# Shaping a minibinder against a YlxR domain-containing protein

The target, a YlxR domain-containing protein from Deinococcus: MPLPTPTHVPERTCVACRRKRPQGELLRLTPQGQGWVVQQRNRTGRGLYVCADSPACWQEKPLRRAFRAQAGVVSALLQTHPTP

The starting design, a helical minibinder of 94 residues: SARRALRLFRVAERLAVRYLKAGDRGNARAILNIMFRFLERQGVDVRDLRREIMRIYEKIMGTSSKRERARLAKEALKLFKQLERRLKRVLRNQ

Co-folded model of the target and the binder:
């Protein structure tokens, strides 16, 4: 009898659409200087999460609540982020 | 895809013009850096035009004239269009 696969993965809320999803389905944004970066691994501290597979969540408007004046920059960052 | 890459560049272009016209030093700098990094990842040489664009950026941040910022942002757009043509060329050769 195989060991049970973990049935729960840490979930986080997408700041754009407010859906709660497993962390692996989200991109993590962390502060760097006065801006933001997509953190691909080895993280400590706080982050904000946005759906990794939803272009609607990468638009400026849904990002405004979380990012305010930086929403345009974050939108561009998410849309241009390389996909592995 | 080549079509998607070009669409994304145009998004950055529109944001850059918006932030430059507004005189928004921080967001204009950030979007320009995103634009150049994106182009470098595509294999586009940006060194010469980056220098010219950043010179215009500094001029924009040094004036209080809204009309002058708009004029300078239009000049920057001409340079963004040159970068766009380079991007198209690189994407065709892949």
């Amino acid at each position: 009898m195989p060991l049970p696969t973990p049935t729960h993965v840490p979930e986080r809320t997408c700041v754009a659409c407010r859906r709660k999803r497993p962390q692996g389905e989200l991109l993590r944004l962390t502060p760097q200087g006065q801006g933001w970066v997509v953190q691909q691994r080895n993280r400590t501290g706080r982050g904000l999460y946005v759906c990794a597979d939803s272009p609607a969540c990468w638009q400026e408007k849904p990002l405004r609540r979380a990012f305010r004046a930086q929403a345009g920059v974050v939108s561009a960052l998410l849309q241009t982020h390389p996909t592995p | 895809s080549a079509r998607r890459a070009l669409r994304l560049f145009r998004v950055a272009e529109r944001l850059a013009v918006r932030y430059l016209k507004a005189g928004d030093r921080g967001n204009a700098r950030a979007i320009l850096n995103i634009m150049f990094r994106f182009l470098e990842r595509q294999g586009v040489d940006v060194r010469d035009l980056r220098r010219e664009i950043m010179r215009i950026y500094e001029k924009i941040m040094g004036t209080s004239s809204k009309r002058e910022r708009a004029r300078l942002a239009k000049e920057a757009l001409k340079l963004f269009k040159q970068l766009e043509r380079r991007l198209k060329r690189v994407l065709r050769n892949q």

The site centers on a target helix carrying Q70, G72, V73, A76, L77, Q79 and T80. Loop residues A69 and P82 flank it, and the target's E60 lies on a nearby helix. The binder meets this surface with its helices 1 and 2.

All structures and binding effects described here are computed predictions, not laboratory measurements. Each mutant is built from the best design so far and compared with it.

## Polar positions around the site

N27, on binder helix 2, hydrogen-bonds to the backbone of the target's A69 and lies against target V73. Is the N27V mutant predicted to retain less affinity than the starting design?

Yes, far less, and it has no reliable pose on the target. Valine is close to asparagine in size but has no amide, so the lost hydrogen bond is a likely cause.

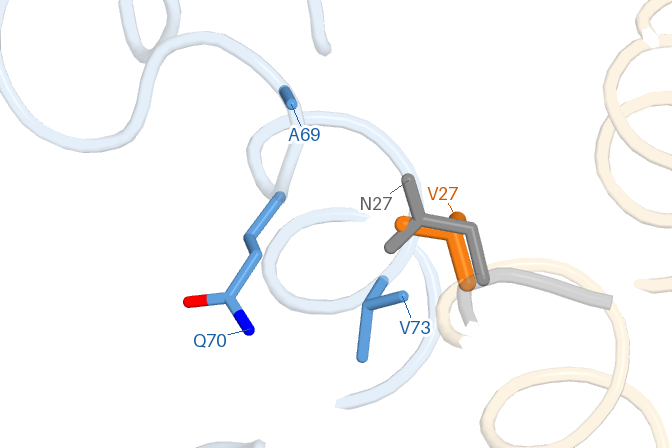
N27V near target A69, Q70 and V73, with the old side chain in gray, the new one in orange and target residues in blue. In every panel, a dashed line is a polar contact in that particular model; the text counts only contacts that most of the models share.

Q42, also on binder helix 2, has no lasting contact with the target. Following Q42H, how does predicted binding compare?

It is comparable, and the change is not kept. Histidine makes no steady contact either, so the interface probably has little to gain or lose from this swap.

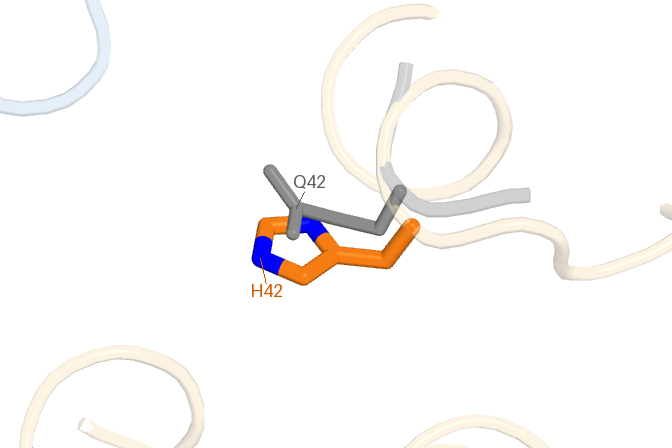
Q42H, with no target residue close enough to be drawn.

On binder helix 1, R7 has no steady target contact, while R18 forms a salt bridge with the target's E60. Is a mutant combining R7K and R18Q predicted to bind better, worse or the same?

Worse, and its placement becomes uncertain. R7K preserves a positive charge, whereas R18Q removes the one that pairs with E60. That makes R18Q the likelier cause, though this mutant cannot separate the two.

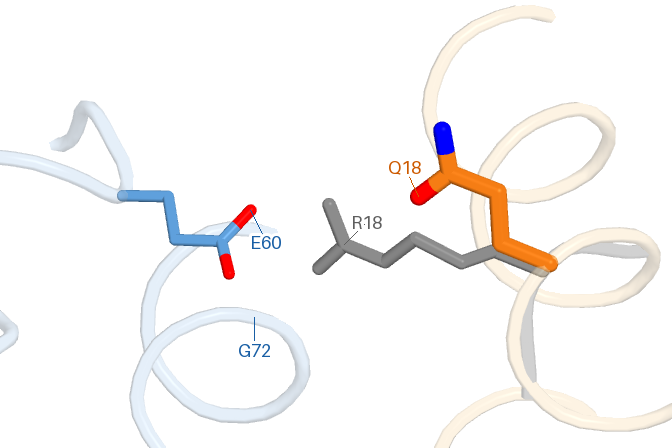
R18Q near target E60 and G72, with the mutant laid onto the earlier design's pose.

## The face along target V73 to T80

The ring of F38, on binder helix 2, rests against the target's T80. Does the F38L mutant retain less predicted affinity?

Yes, much less, with no dependable bound arrangement. Leucine is still hydrophobic, but it is smaller and branched. Covering T80 seems to call for something like the broad, flat face of phenylalanine.

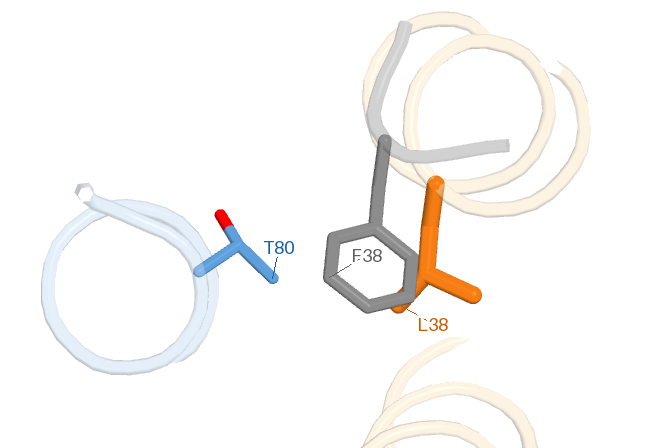
F38L beside target T80.

Y19, on binder helix 1, leans on the target's V73 and hydrogen-bonds to the backbone of target G72. How does the binder fare after Y19R?

It is predicted to bind far worse, and where it sits is unclear. Arginine can donate hydrogen bonds, but its flexible, charged side chain is probably a poor substitute for an aromatic ring against nonpolar V73.

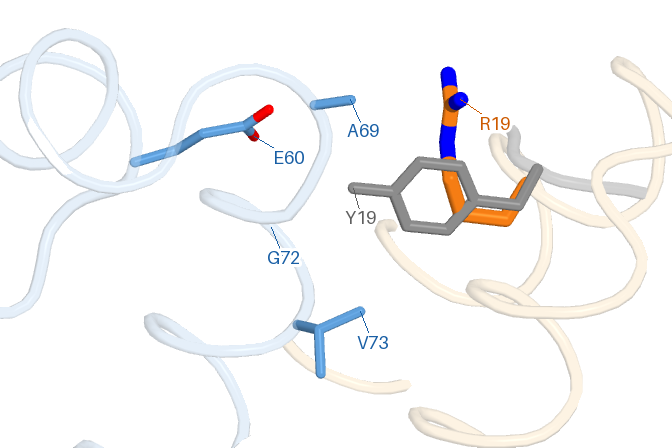
Y19R near target E60, A69, G72 and V73.

On binder helix 2, I31 grazes the target's V73 and A76, and F38 covers target T80. With I31L and F38K together, is predicted binding better, worse or the same?

Far worse, and no trustworthy pose emerges. Lysine brings a charge where the ring was, and even leucine was poorly tolerated there, so F38K could explain the loss. The effect of reshaping position 31 remains unknown.

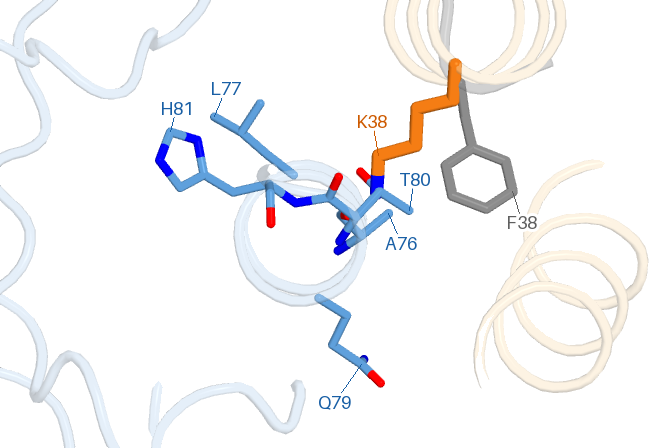
F38K near target A76, L77, Q79, T80 and H81, with the mutant laid onto the earlier design's pose.

The binder's N27 bonds to the backbone of target A69 and touches V73, while its I34 nestles among the target's V73, A76 and L77. Is a mutant with N27Q and I34V expected to retain less affinity?

Yes, far less, and it cannot be placed with confidence. Both changes look mild, but glutamine moves the amide one carbon farther out, and valine removes a carbon from a hydrophobic contact. Either could spoil a close fit.

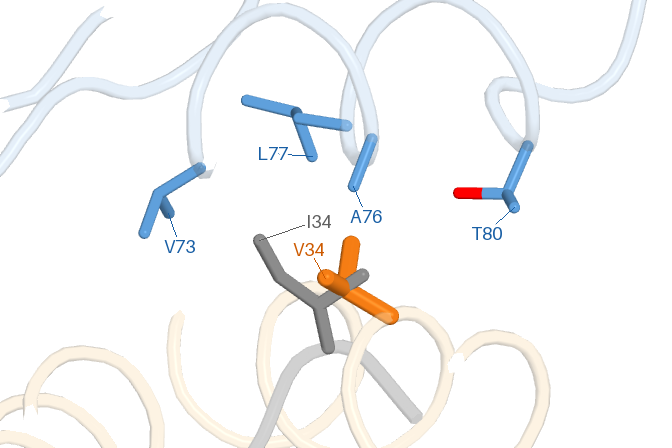
I34V near target V73, A76, L77 and T80.

I34 occupies the middle of binder helix 2's contact face, against target V73, A76 and L77. Following I34Y alone, how does modelled binding compare?

It is far worse, with no settled pose. Tyrosine is bulkier than isoleucine and ends in a polar hydroxyl. This patch probably suits a compact aliphatic side chain and cannot accommodate the ring.

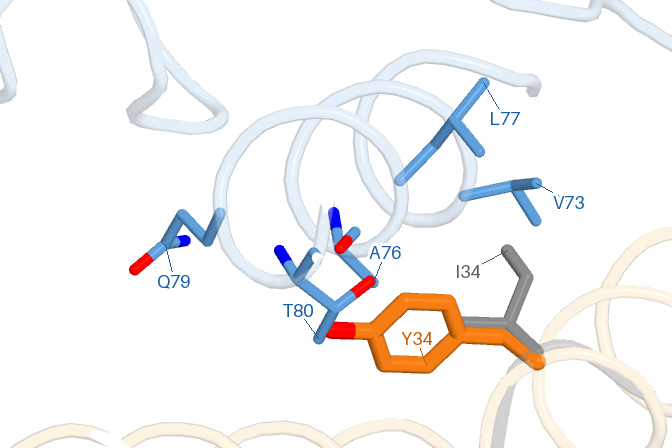
I34Y near target V73, A76, L77, Q79 and T80, with the mutant laid onto the earlier design's pose.

A30, a turn earlier on binder helix 2, sets its methyl group against the target's V73. Is A30Y better, worse or the same for predicted binding?

Far worse, and the binder's position is left in doubt. If an alanine already reaches the target, there is little room to spare, and a tyrosine would plausibly push the helices apart.

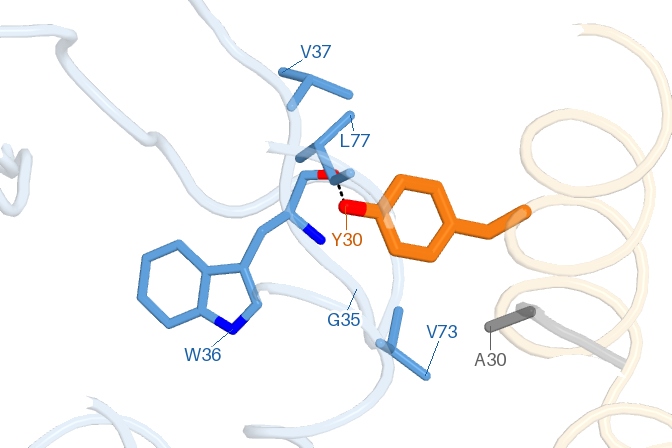
A30Y near target G35, W36, V37, V73 and L77.

The binder's I34 contacts target V73, A76 and L77. Farther along helix 2, R41 hydrogen-bonds to the backbone of target T80 and lies against P82. Does combining I34H and R41Y leave less predicted affinity?

Yes, much less, and no convincing pose remains. Histidine puts a polar ring on a hydrophobic patch, while tyrosine lacks the flexible reach arginine offers toward the backbone. Either change, or both, may be responsible.

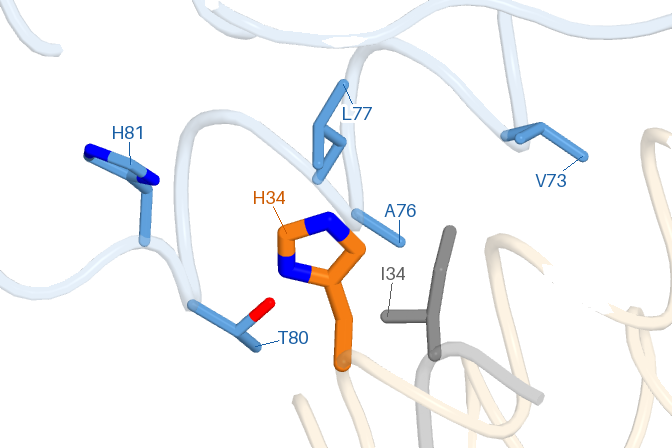
I34H near target V73, A76, L77, T80 and H81.

## Helix 1 and positions beyond the contact face

R18, on binder helix 1, pairs its positive charge with the target's E60. What happens to predicted binding after R18I alone?

It becomes far worse, and the docking is unreliable. Isoleucine is short and nonpolar, with nothing to offer a carboxylate. Together with the earlier mutant containing R18Q, this suggests that the salt bridge helps hold the binder in place.

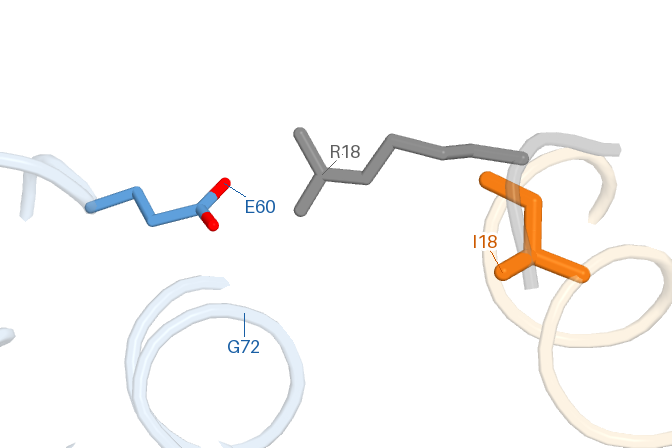
R18I near target E60 and G72.

L15, on binder helix 1, lies over the target's G72. Is the L15N mutant expected to bind better, worse or the same?

Worse, with an uncertain pose. Glycine has no side chain, so it leaves a shallow hollow that a partner's leucine can fill. Asparagine is similar in shape but polar, and is probably costly to bury there.

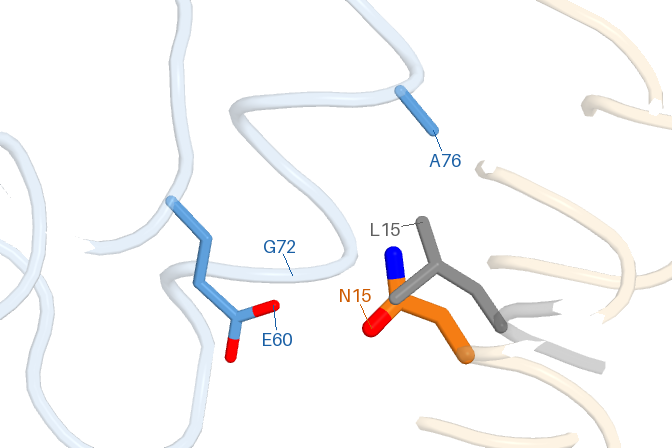
L15N near target E60, G72 and A76.

Neither F36 on binder helix 2 nor E75 on binder helix 4 touches the target steadily. Does a mutant with F36W and E75Q retain less predicted affinity?

No, it retains about the same, and neither change is kept. Both new residues stay off the target, which probably explains the tolerance. The binder's Y19 gains a hydrogen bond to the backbone of target V73, without evident benefit.

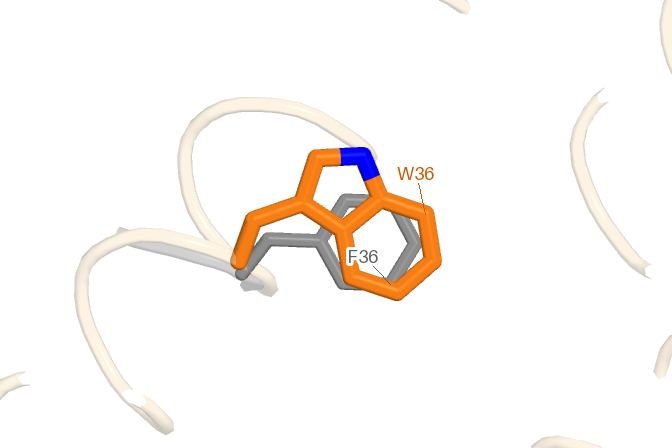
F36W, with no target residue close enough to be drawn.

The binder's R18 forms the salt bridge to target E60, and its I34 sits on target V73, A76 and L77. Following R18A and I34F, how does computed binding compare?

It is far worse, and no clear pose is found. Alanine removes the charge, and phenylalanine adds a ring where tyrosine fared badly. Both are plausible liabilities, so this mutant does not show whether phenylalanine alone would fit.

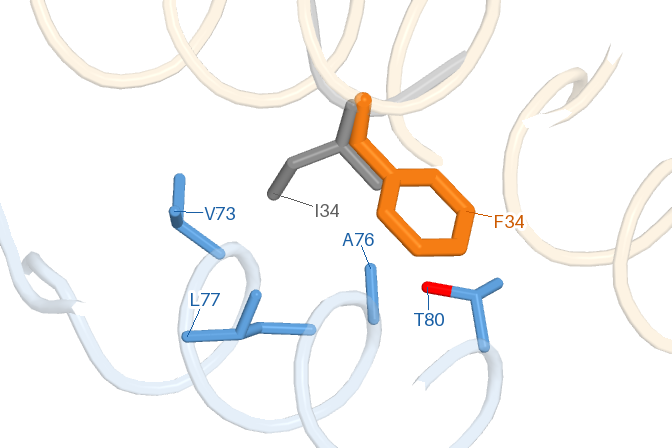
I34F near target V73, A76, L77 and T80, with the mutant laid onto the earlier design's pose.

## Around target A76 and Q79

V11 on binder helix 1 and N33 on helix 2 both lack steady target contacts. Are V11L and N33D together better, worse or the same for predicted binding?

Far better, and this mutant replaces the starting design as the best design so far. L11 now brushes the target's A76 and Q79, while D33 makes no steady contact. Leucine may extend the hydrophobic face, and it favors helices more than valine does. Such light contact hardly explains so large a gain, however, and neither change can be credited alone.

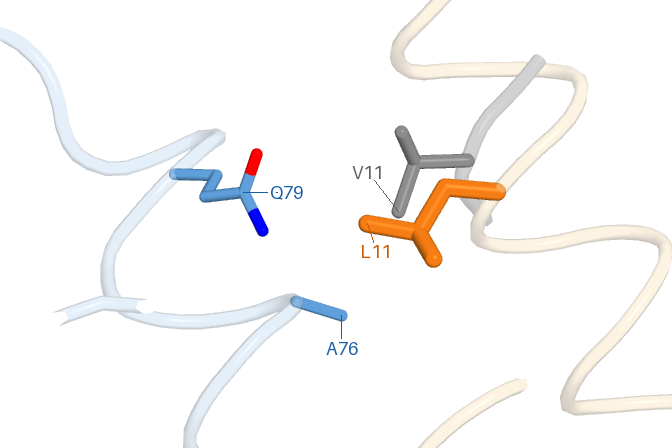
V11L near target A76 and Q79.

In the starting design, L8 on binder helix 1 rests on target Q79 and T80, and I34 on target V73, A76 and L77. Does adding L8F and I34V to the best design so far lower its predicted affinity?

Yes, greatly, and the pose is no longer dependable. Phenylalanine may crowd the end of the target helix, and valine may leave a gap at its middle. Both mutants containing I34V fare badly, but each carries another change, so valine is only a suspect.

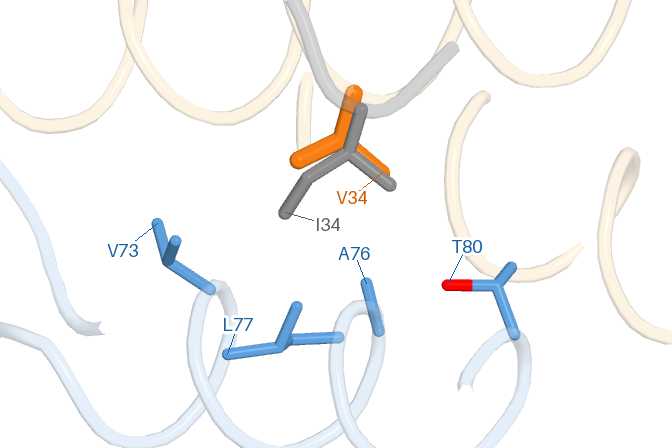
I34V near target V73, A76, L77 and T80.

I31, on binder helix 2, makes only glancing contact with target V73 and A76. How does the binder compare following I31A?

It is predicted to bind far worse. A31 just reaches V73 and no longer touches A76. Elsewhere, the binder's L11 settles against target Q79, and Y19 loses its hydrogen bond to target G72. Isoleucine's bulk may support the neighboring contact residues, which would make it more important than its light touch suggests.

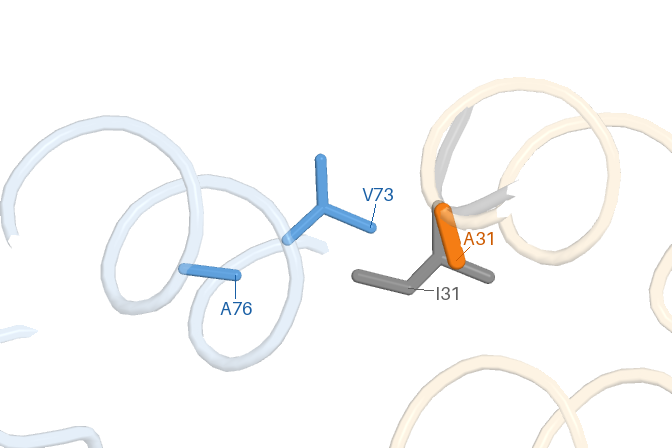
I31A near target V73 and A76.

A12, on binder helix 1, has no steady contact with the target. Is the A12V mutant predicted to be better, worse or the same?

Better, and it becomes the best design so far. V12 lightly touches the target's A76 and T80, so its extra methyl groups may fill spare space. The binder's Y19 loses hydrogen bonds to the backbone of target A69 and G72, suggesting that its packing on V73 matters more than those bonds.

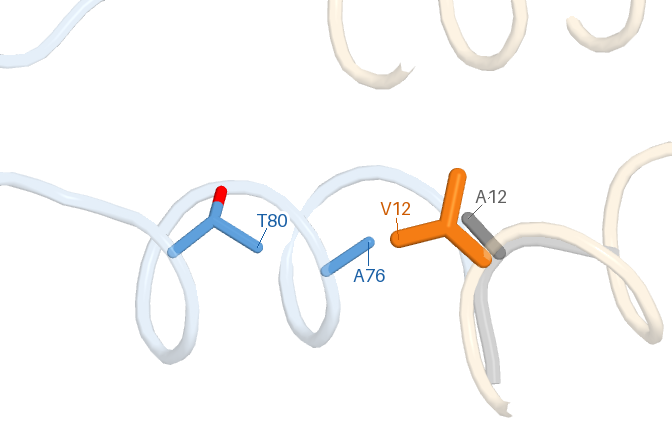
A12V near target A76 and T80.

## The whole interface

The best design overall carries V11L, A12V and N33D. It is predicted to bind far better than the starting design, and its interface is modelled with confidence.

Its sequence: SARRALRLFRLVERLAVRYLKAGDRGNARAILDIMFRFLERQGVDVRDLRREIMRIYEKIMGTSSKRERARLAKEALKLFKQLERRLKRVLRNQ

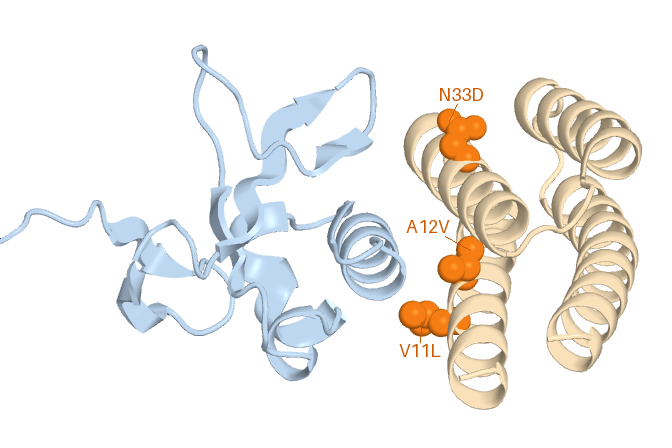
The final complex, with the target in pale blue, the binder in pale orange and the side chains that differ from the start as orange spheres.

The predictions favor a closely fitted hydrophobic face along the target's helix. Around target V73, that means a small residue at binder position 30, an aromatic ring at 19 and the bulk of isoleucine at 31. Binder I34 spans target V73, A76 and L77, L15 covers G72, F38 covers T80, and L8 rests on Q79.

Polar contacts frame this face. The predictions favor arginine at binder position 18 for target E60 and asparagine at 27 for the backbone of target A69. R41 reaches the backbone of target T80 and packs on P82, though its contribution is never isolated.

Modest aliphatic growth near target A76 is favored, as with binder V12 and possibly L11, whose effect is inseparable from that of D33. The changes to avoid, by these predictions, are large rings at binder positions 30 and 34, smaller side chains at 31 and 38, polar or charged replacements at 15 and 19, and loss of the charge at 18 or the amide at 27.